# Side-chain swaps in a minibinder against a flavodoxin-like protein

The target was a flavodoxin-like fold domain-containing protein from Coriobacteriales.

Target sequence: MAAPILVIVAHPDLAGASRVHKRWVEELARHADEFEVRDLYALYPGGTLDEVAVATERAALEEHGTVVFQFPVYWYSAPALLRTWTDEVYGFGWAYGGETAAPGEPGRALAGKHFAVAMSAGDIEANYCAEGTVGFTPSEVIVPFRATANYVGATCEPEPFALFGTENGLTDEELERSAAAYVSWLRGLPRG

Starting minibinder, 63 residues: MSWREREAQRLIEALVDILVRRHGPARAPRIRRLVEELMRANPNATPAEAGRFADLVDEELAR

Predicted starting complex, target first:
């Protein structure tokens, strides 16, 4: 059987301020044989990762063929801890630096995996285009993730799963539909 | 296996690997026993909290 999809969640107040990401995580937990969630802000409330933390994150990544980054868009990027996590976890000699290594071996540990982004945005979808106030499509917003995957020998889903317009508030029905859509989208992703 | 069970196993293996690198492969069985004992006593330890377990094992091995 294929390994579960690993979902790395970065939300600084998941239990409190998050309606969307809390509800999405609750839905994923109902399908724990298909999805494994790592809540970065809960795991690392001090905002740093020591040697044990880095090793643990690397082990989690090694066990999964498909990895999803889930976060609210903050200034057209992810919350800061996801950047710290990436900087610390994707180290020389593990994620890169092994040009002759087989996929999955030291220096190419992420090669052959598939990555994807699931995000929420306060602004409406209509603004995410060349003619809109954002000026870039959702696919263009996630280019740093797409480029990172290319560099480490992985692939990245070119379009994010996205829920837009969250600053306008959501009905319970809209929230429930988003959670169901999210699971459906995850189930359609390539598997490792 | 649940997420918590996967996490506990990851923590054990991470700690053992780090400590074996520090202390040499000859001590690996003792290191594993000490780590497993600490993890049984602390079943909900996070990676952030587990870092101190390496220090505790270092201290025990120095006696």
């Amino acid at each position: 059987m294929a390994a579960p999809i690993l979902v790395i969640v970065a939300h600084p107040d998941l239990a409190g301020a998050s309606r969307v990401h809390k509800r999405w995580v609750e839905e994923l937990a109902r399908h724990a044989d298909e999805f494994e969630v790592r809540d970065l802000y809960a795991l690392y409330p001090g905002g740093t990762l020591d040697e044990v933390a880095v090793a643990t994150e690397r082990a989690a990544l090694e066990e999964h063929g498909t990895v999803v980054f889930q976060f609210p868009v903050y200034w057209y990027s992810a919350p800061a801890l996801l950047r710290t996590w990436t900087d610390e976890v994707y180290g020389f000699g593990w994620a890169y630096g092994g040009e002759t290594a087989a996929p999955g071996e030291p220096g190419r540990a992420l090669a052959g995996k598939h990555f994807a982004v699931a995000m929420s945005a306060g602004d409406i979808e209509a603004n995410y285009c060349a003619e809109g106030t954002v000026g870039f499509t959702p696919s263009e917003v996630i280019v740093p993730f797409r480029a990172t995957a290319n560099y480490v020998g992985a692939t990245c889903e070119p379009e994010p799963f996205a829920l837009f317009g969250t600053e306008n508030g959501l009905t319970d029905e809209e929230l429930e539909r988003s959670a169901a859509a999210y699971v459906s989208w995850l189930r359609g992703l390539p598997r490792g | 296996m649940s997420w918590r069970e996967r996490e506990a196993q990851r923590l054990i293996e991470a700690l053992v690997d780090i400590l074996v690198r520090r202390h040499g492969p000859a001590r690996a069985p003792r290191i594993r026993r000490l780590v497993e004992e600490l993890m049984r006593a602390n079943p909900n330890a996070t990676p952030a909290e587990a870092g101190r377990f390496a220090d505790l094992v270092d201290e025990e091995l120095a006696r």

The site lay along a target helix bearing Glu51, Val52, Thr56, Glu63 and several alanines. It extended to a strand carrying Phe35, Glu36 and Arg38, and to nearby Leu43, Tyr44 and Asp50. The binder faced this partly nonpolar, partly acidic surface with helices 1 and 3.

Nothing was assayed; all structures and effects on binding were model predictions. Each design was made from the best one so far, called the parent.

1. P47Q replaced a proline in binder helix 3 that rested against target Leu43, Tyr44, Ala53 and Thr56. Predicted binding was far weaker. The binder could no longer be placed reliably, so Gln47 had no contacts to interpret. The compact, rigid ring probably fitted this patch better than a flexible polar chain could.

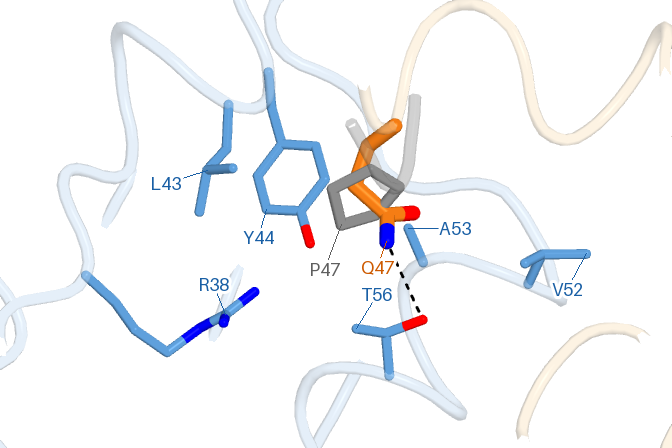
P47Q, with the old side chain gray, the new one orange, and target residues including Leu43, Tyr44, Ala53 and Thr56 blue. Only one of the repeated predictions is pictured each time, with dashes for its possible hydrogen bonds; only those that persist from model to model count as bonds in the text.

2. L15K put a lysine in helix 1, where the leucine had touched target Val52. The swap was computed to be strongly unfavorable, and no dependable binding arrangement emerged. Confining a charge between the binder and a nonpolar target side chain was the likely cost.

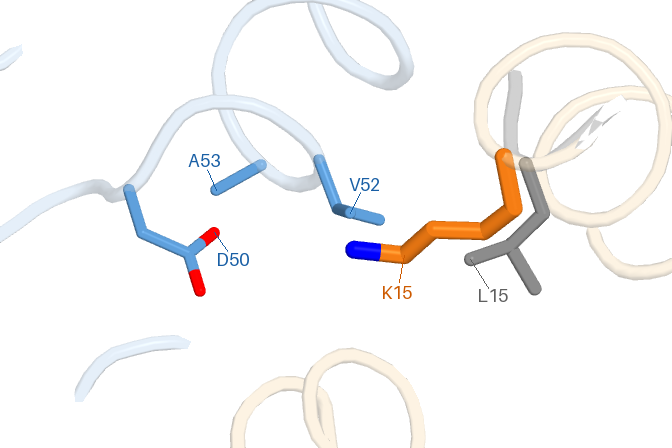
L15K, overlaid on the parent's pose, near target Asp50, Val52 and Ala53.

3. R6P exchanged an arginine that formed a salt bridge with target Glu36. The result was a large predicted loss, with the binder's position left uncertain. Proline removed the charge and, lacking a backbone NH, may also have distorted helix 1; the two effects could not be separated.

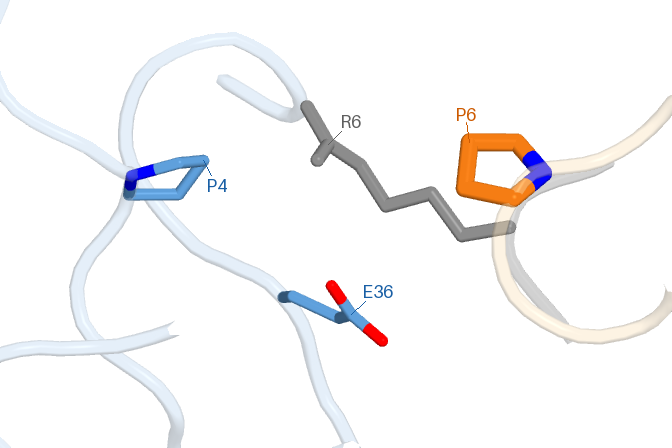
R6P, overlaid on the parent's pose, beside target Pro4 and Glu36.

4. R52A shortened binder Arg52, a helix 3 residue with no consistent target contact. The modelled interaction got stronger, and this design became the parent. Ala52 did not engage the target either, so direct contacts did not explain the gain. Alanine's preference for helices may have helped the binder hold its shape.

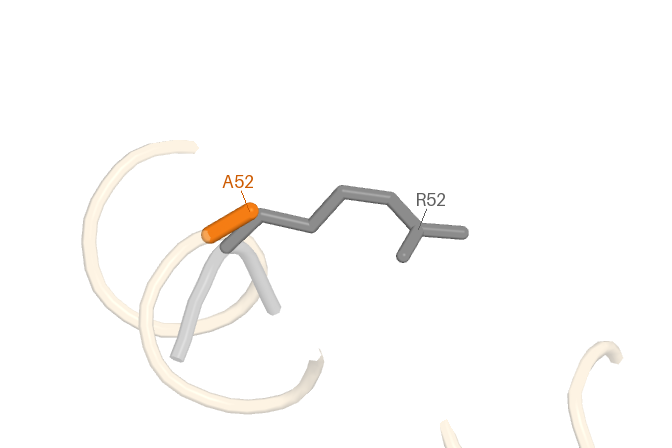
R52A on the binder, with no target residue near enough to be drawn.

5. W3R + A50V changed Trp3, which in this parent lay against target Glu36, and Ala50, which grazed target Val52. Together the swaps were predicted to destabilize the complex, and neither was kept. Arg3 stayed against Glu36 and hydrogen-bonded to the target's Phe35 backbone, while Val50 packed against Val52. However, binder Leu15 lost its contact with Val52, and Pro47 its contact with target Thr56. The new interactions may have come at the expense of existing packing, though neither swap could be blamed alone.

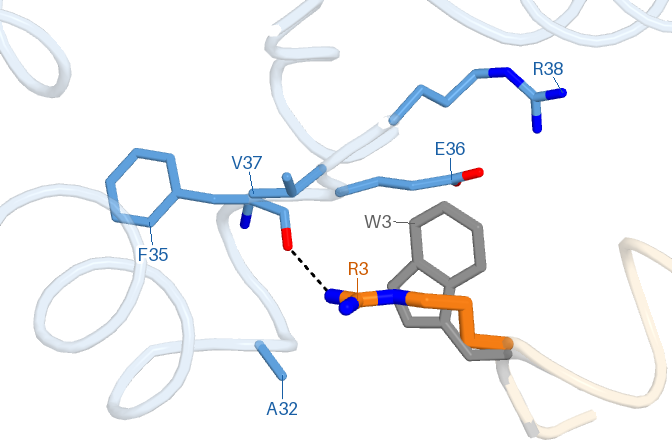
W3R beside target Ala32, Phe35, Glu36, Val37 and Arg38.

6. W3Y + R10G altered Trp3, next to target Glu36, and Arg10, which formed salt bridges with target Glu36 and Glu63 and lay across Ala59 and Ala60. The modelled interaction got much weaker, leaving no trustworthy pose. Losing Arg10 was a plausible cause, despite its closeness to the like charge of target Arg38, because glycine offers neither charge nor bulk and tends to loosen helices. The tyrosine's share remained unknown.

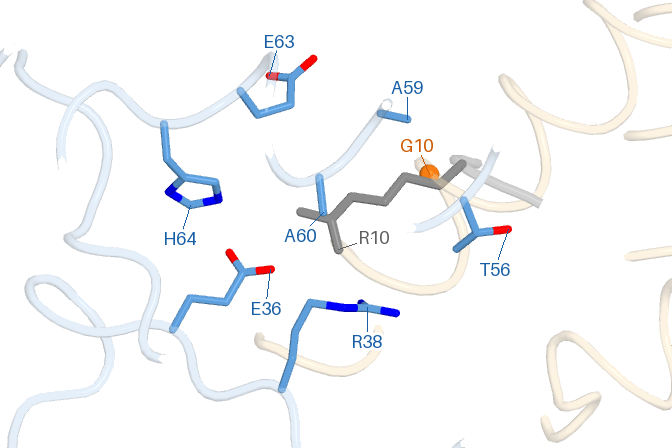
R10G facing target Glu36, Arg38, Ala59, Ala60 and Glu63.

7. G51F added an aromatic ring where binder Gly51 had only brushed target Asp50 and Val52. Predicted binding was weaker, and the parent stayed. Phe51 packed against both residues, but the salt bridge from binder Arg22 to target Glu51 disappeared. The ring may have shifted the interface enough to cost more than it added.

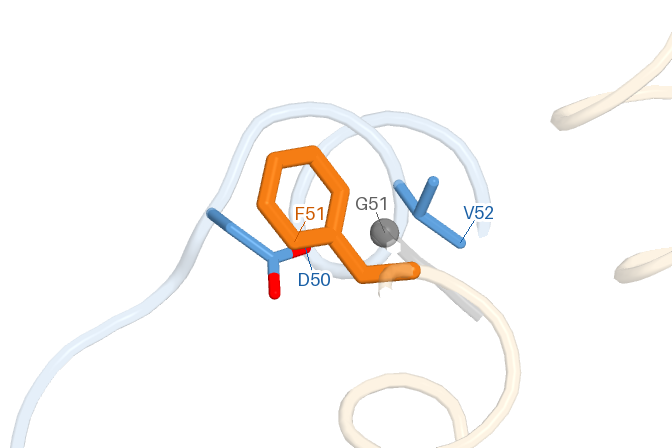
G51F next to target Asp50 and Val52.

8. G51F + A54L combined the same swap near target Asp50 and Val52 with one at Ala54, which had no regular target contact. The pair was computed to be favorable, and both were carried forward. Phe51 again met Asp50 and Val52, Leu54 reached Val52, and the Arg22 salt bridge survived. Comparison with design 7 showed that Leu54 made the difference when Phe51 was present, perhaps by completing a nonpolar cluster around Val52. A54L was not tried alone.

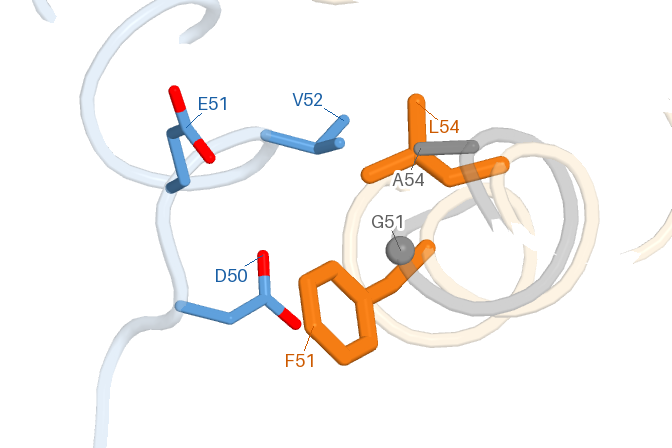
G51F + A54L around target Asp50, Glu51 and Val52.

9. I18H replaced a helix 1 isoleucine that sat against target Glu51 and Val52. A large predicted loss followed, and the model could not settle on a pose. The flat, more polar imidazole was probably a poor substitute for aliphatic packing.

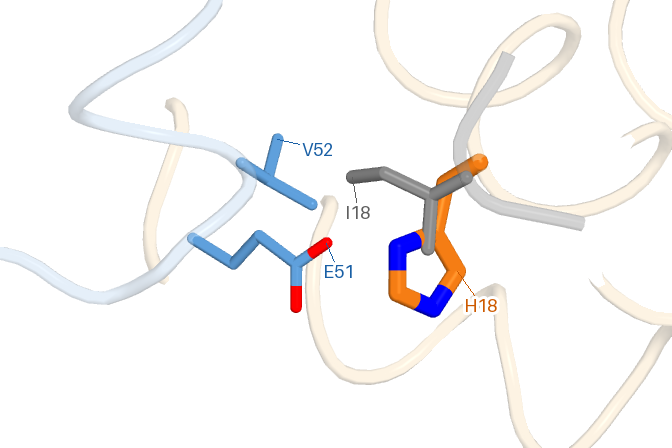
I18H beside target Glu51 and Val52.

10. I18W put tryptophan in place of the same isoleucine, against target Glu51 and Val52. The swap was predicted to destabilize the complex severely, again with no reliable placement. Since tryptophan is largely nonpolar, polarity alone was unlikely to explain both results. The position seemed to need isoleucine's size and shape, which neither ring supplied.

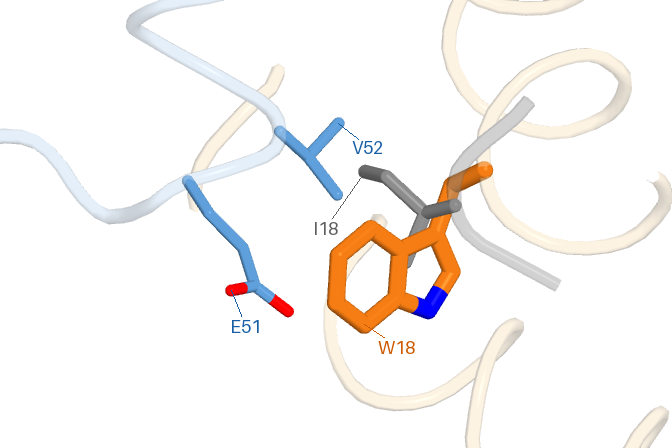
I18W beside target Glu51 and Val52.

11. L15I + R22F changed the leucine touching target Val52 and the arginine paired with target Glu51. Predicted binding was much weaker. Ile15 still reached Val52, whereas Phe22 made no lasting contact. The missing salt bridge probably contributed, and isoleucine's branching near the backbone may also have strained the packing of helix 1.

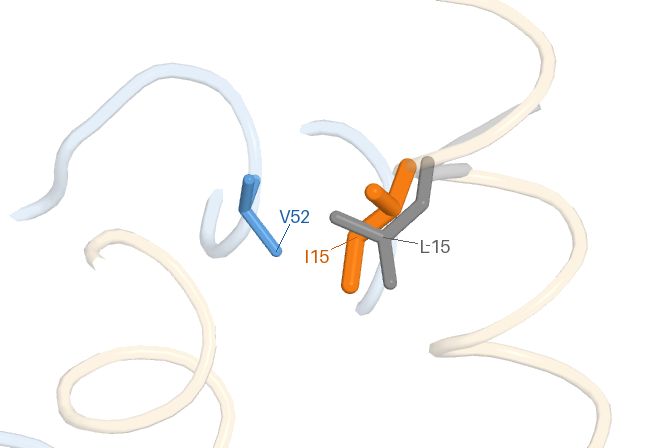
L15I next to target Val52.

12. L54V trimmed the binder leucine that rested on target Val52. This was computed to be unfavorable. Val54 only skimmed Val52, and a new contact between binder Ala14 and target Ala55 did not make up the difference. Leucine's extra reach appeared to matter, consistent with design 8.

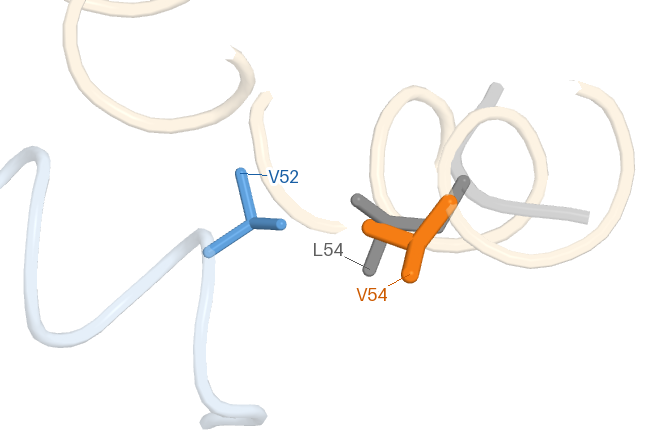
L54V next to target Val52.

13. R22Y replaced the arginine that formed a salt bridge with target Glu51. The modelled interaction got weaker. Tyr22 found no steady partner, and binder Arg6 also lost its salt bridge, which in this parent was to target Glu63. As with Phe22, a neutral ring seemed unable to stand in for a long, positive side chain.

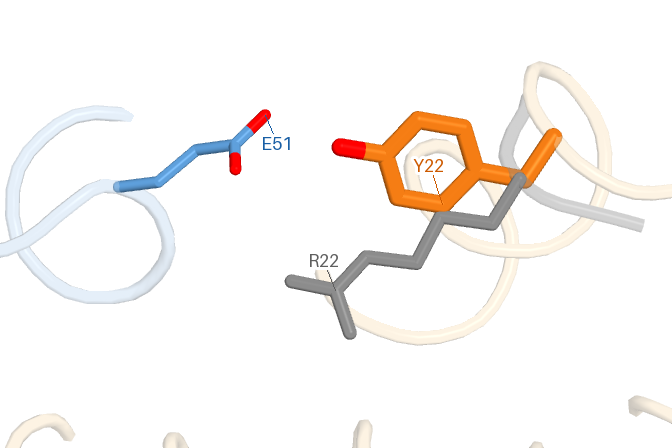
R22Y near target Glu51.

14. R6F + F51I exchanged Arg6, paired with target Glu63, and Phe51, which covered target Asp50 and Val52. The predicted loss was large. The binder adopted a different pose, in which Phe6 had no persistent target contact and Ile51 lay against target Glu51 and Val52. Either the lost charge or the reshaped packing could have driven the shift.

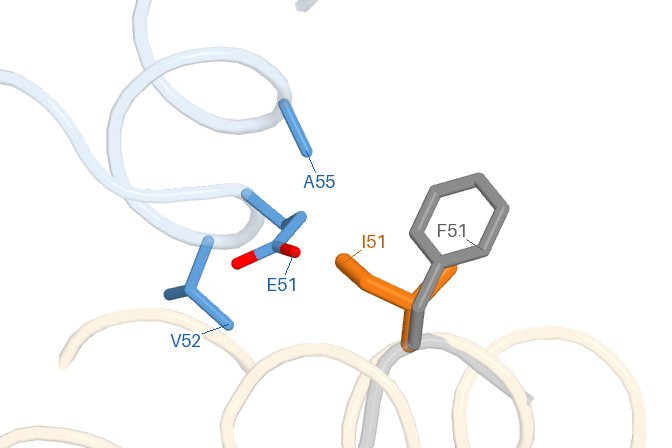
F51I, with the parent overlaid on this design's pose, near target Glu51, Val52 and Ala55.

15. W3R + F51A replaced two aromatic residues, Trp3 against target Glu36 and Phe51 against target Asp50 and Val52. The combination was computed to be highly unfavorable. Arg3 hardly reached target Val37, and Ala51 retained only Val52. Binder Arg6 lost its bridge to Glu63, Arg10 traded packing on Thr56 for Glu63, and Ala14 picked up target Ala55. Removing both broad rings probably loosened the fit, but their separate costs were unresolved.

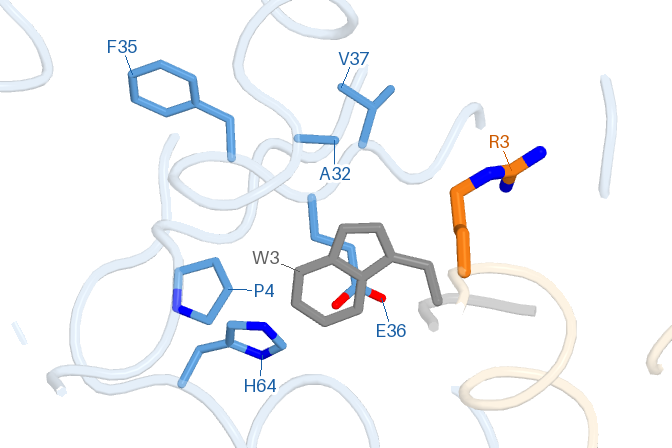
W3R near target Pro4, Phe35, Glu36 and Val37.

16. L11I changed a helix 1 leucine that lay against target Thr56. Predicted binding was far stronger, and the swap was kept. Ile11 itself made only marginal contact with Thr56, while binder Pro47 gained a contact with target Val52. The altered branching may have let the helices seat better, although the contacts did not fully explain so large a gain.

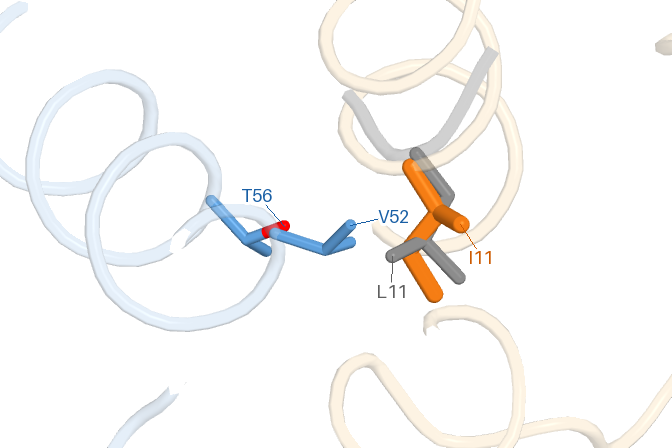
L11I near target Val52 and Thr56.

Design 16 was the best overall, carrying L11I + G51F + R52A + A54L. Its interface was modelled with confidence, and its predicted binding was far stronger than that of the starting design.

Final sequence: MSWREREAQRIIEALVDILVRRHGPARAPRIRRLVEELMRANPNATPAEAFAFLDLVDEELAR

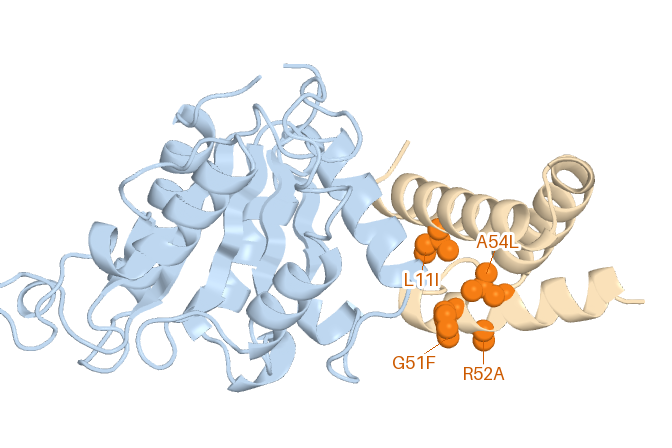
The whole final complex, with the target pale blue, the binder pale orange, and side chains that differ from the start as orange spheres.

The predictions favored a binder that surrounded target Val52 with closely fitted nonpolar side chains: Leu15 and Ile18 from helix 1, and Pro47, Phe51 and Leu54 from helix 3. Phe51 was part of a gain only alongside Leu54. Isoleucine was preferred to leucine at binder position 11, and alanine to arginine at 52, despite little or no direct contact.

Around this cluster, the favored design met the target with opposite charges. Binder Arg22 paired with Glu51, Arg10 with Glu36 and Glu63, Arg6 with Glu63, and Glu7 with Arg38. Trp3 lay along the target strand and hydrogen-bonded to the backbone of Ala32 and Phe35. Support for some of these was indirect, since Glu7 was never varied and Trp3 and Arg10 changed only in double swaps.

The predictions argued against polar or charged replacements at binder positions 15 and 47, aromatic rings at 18 or 22, a shorter side chain at 54, and helix-breaking residues in place of the arginines of helix 1.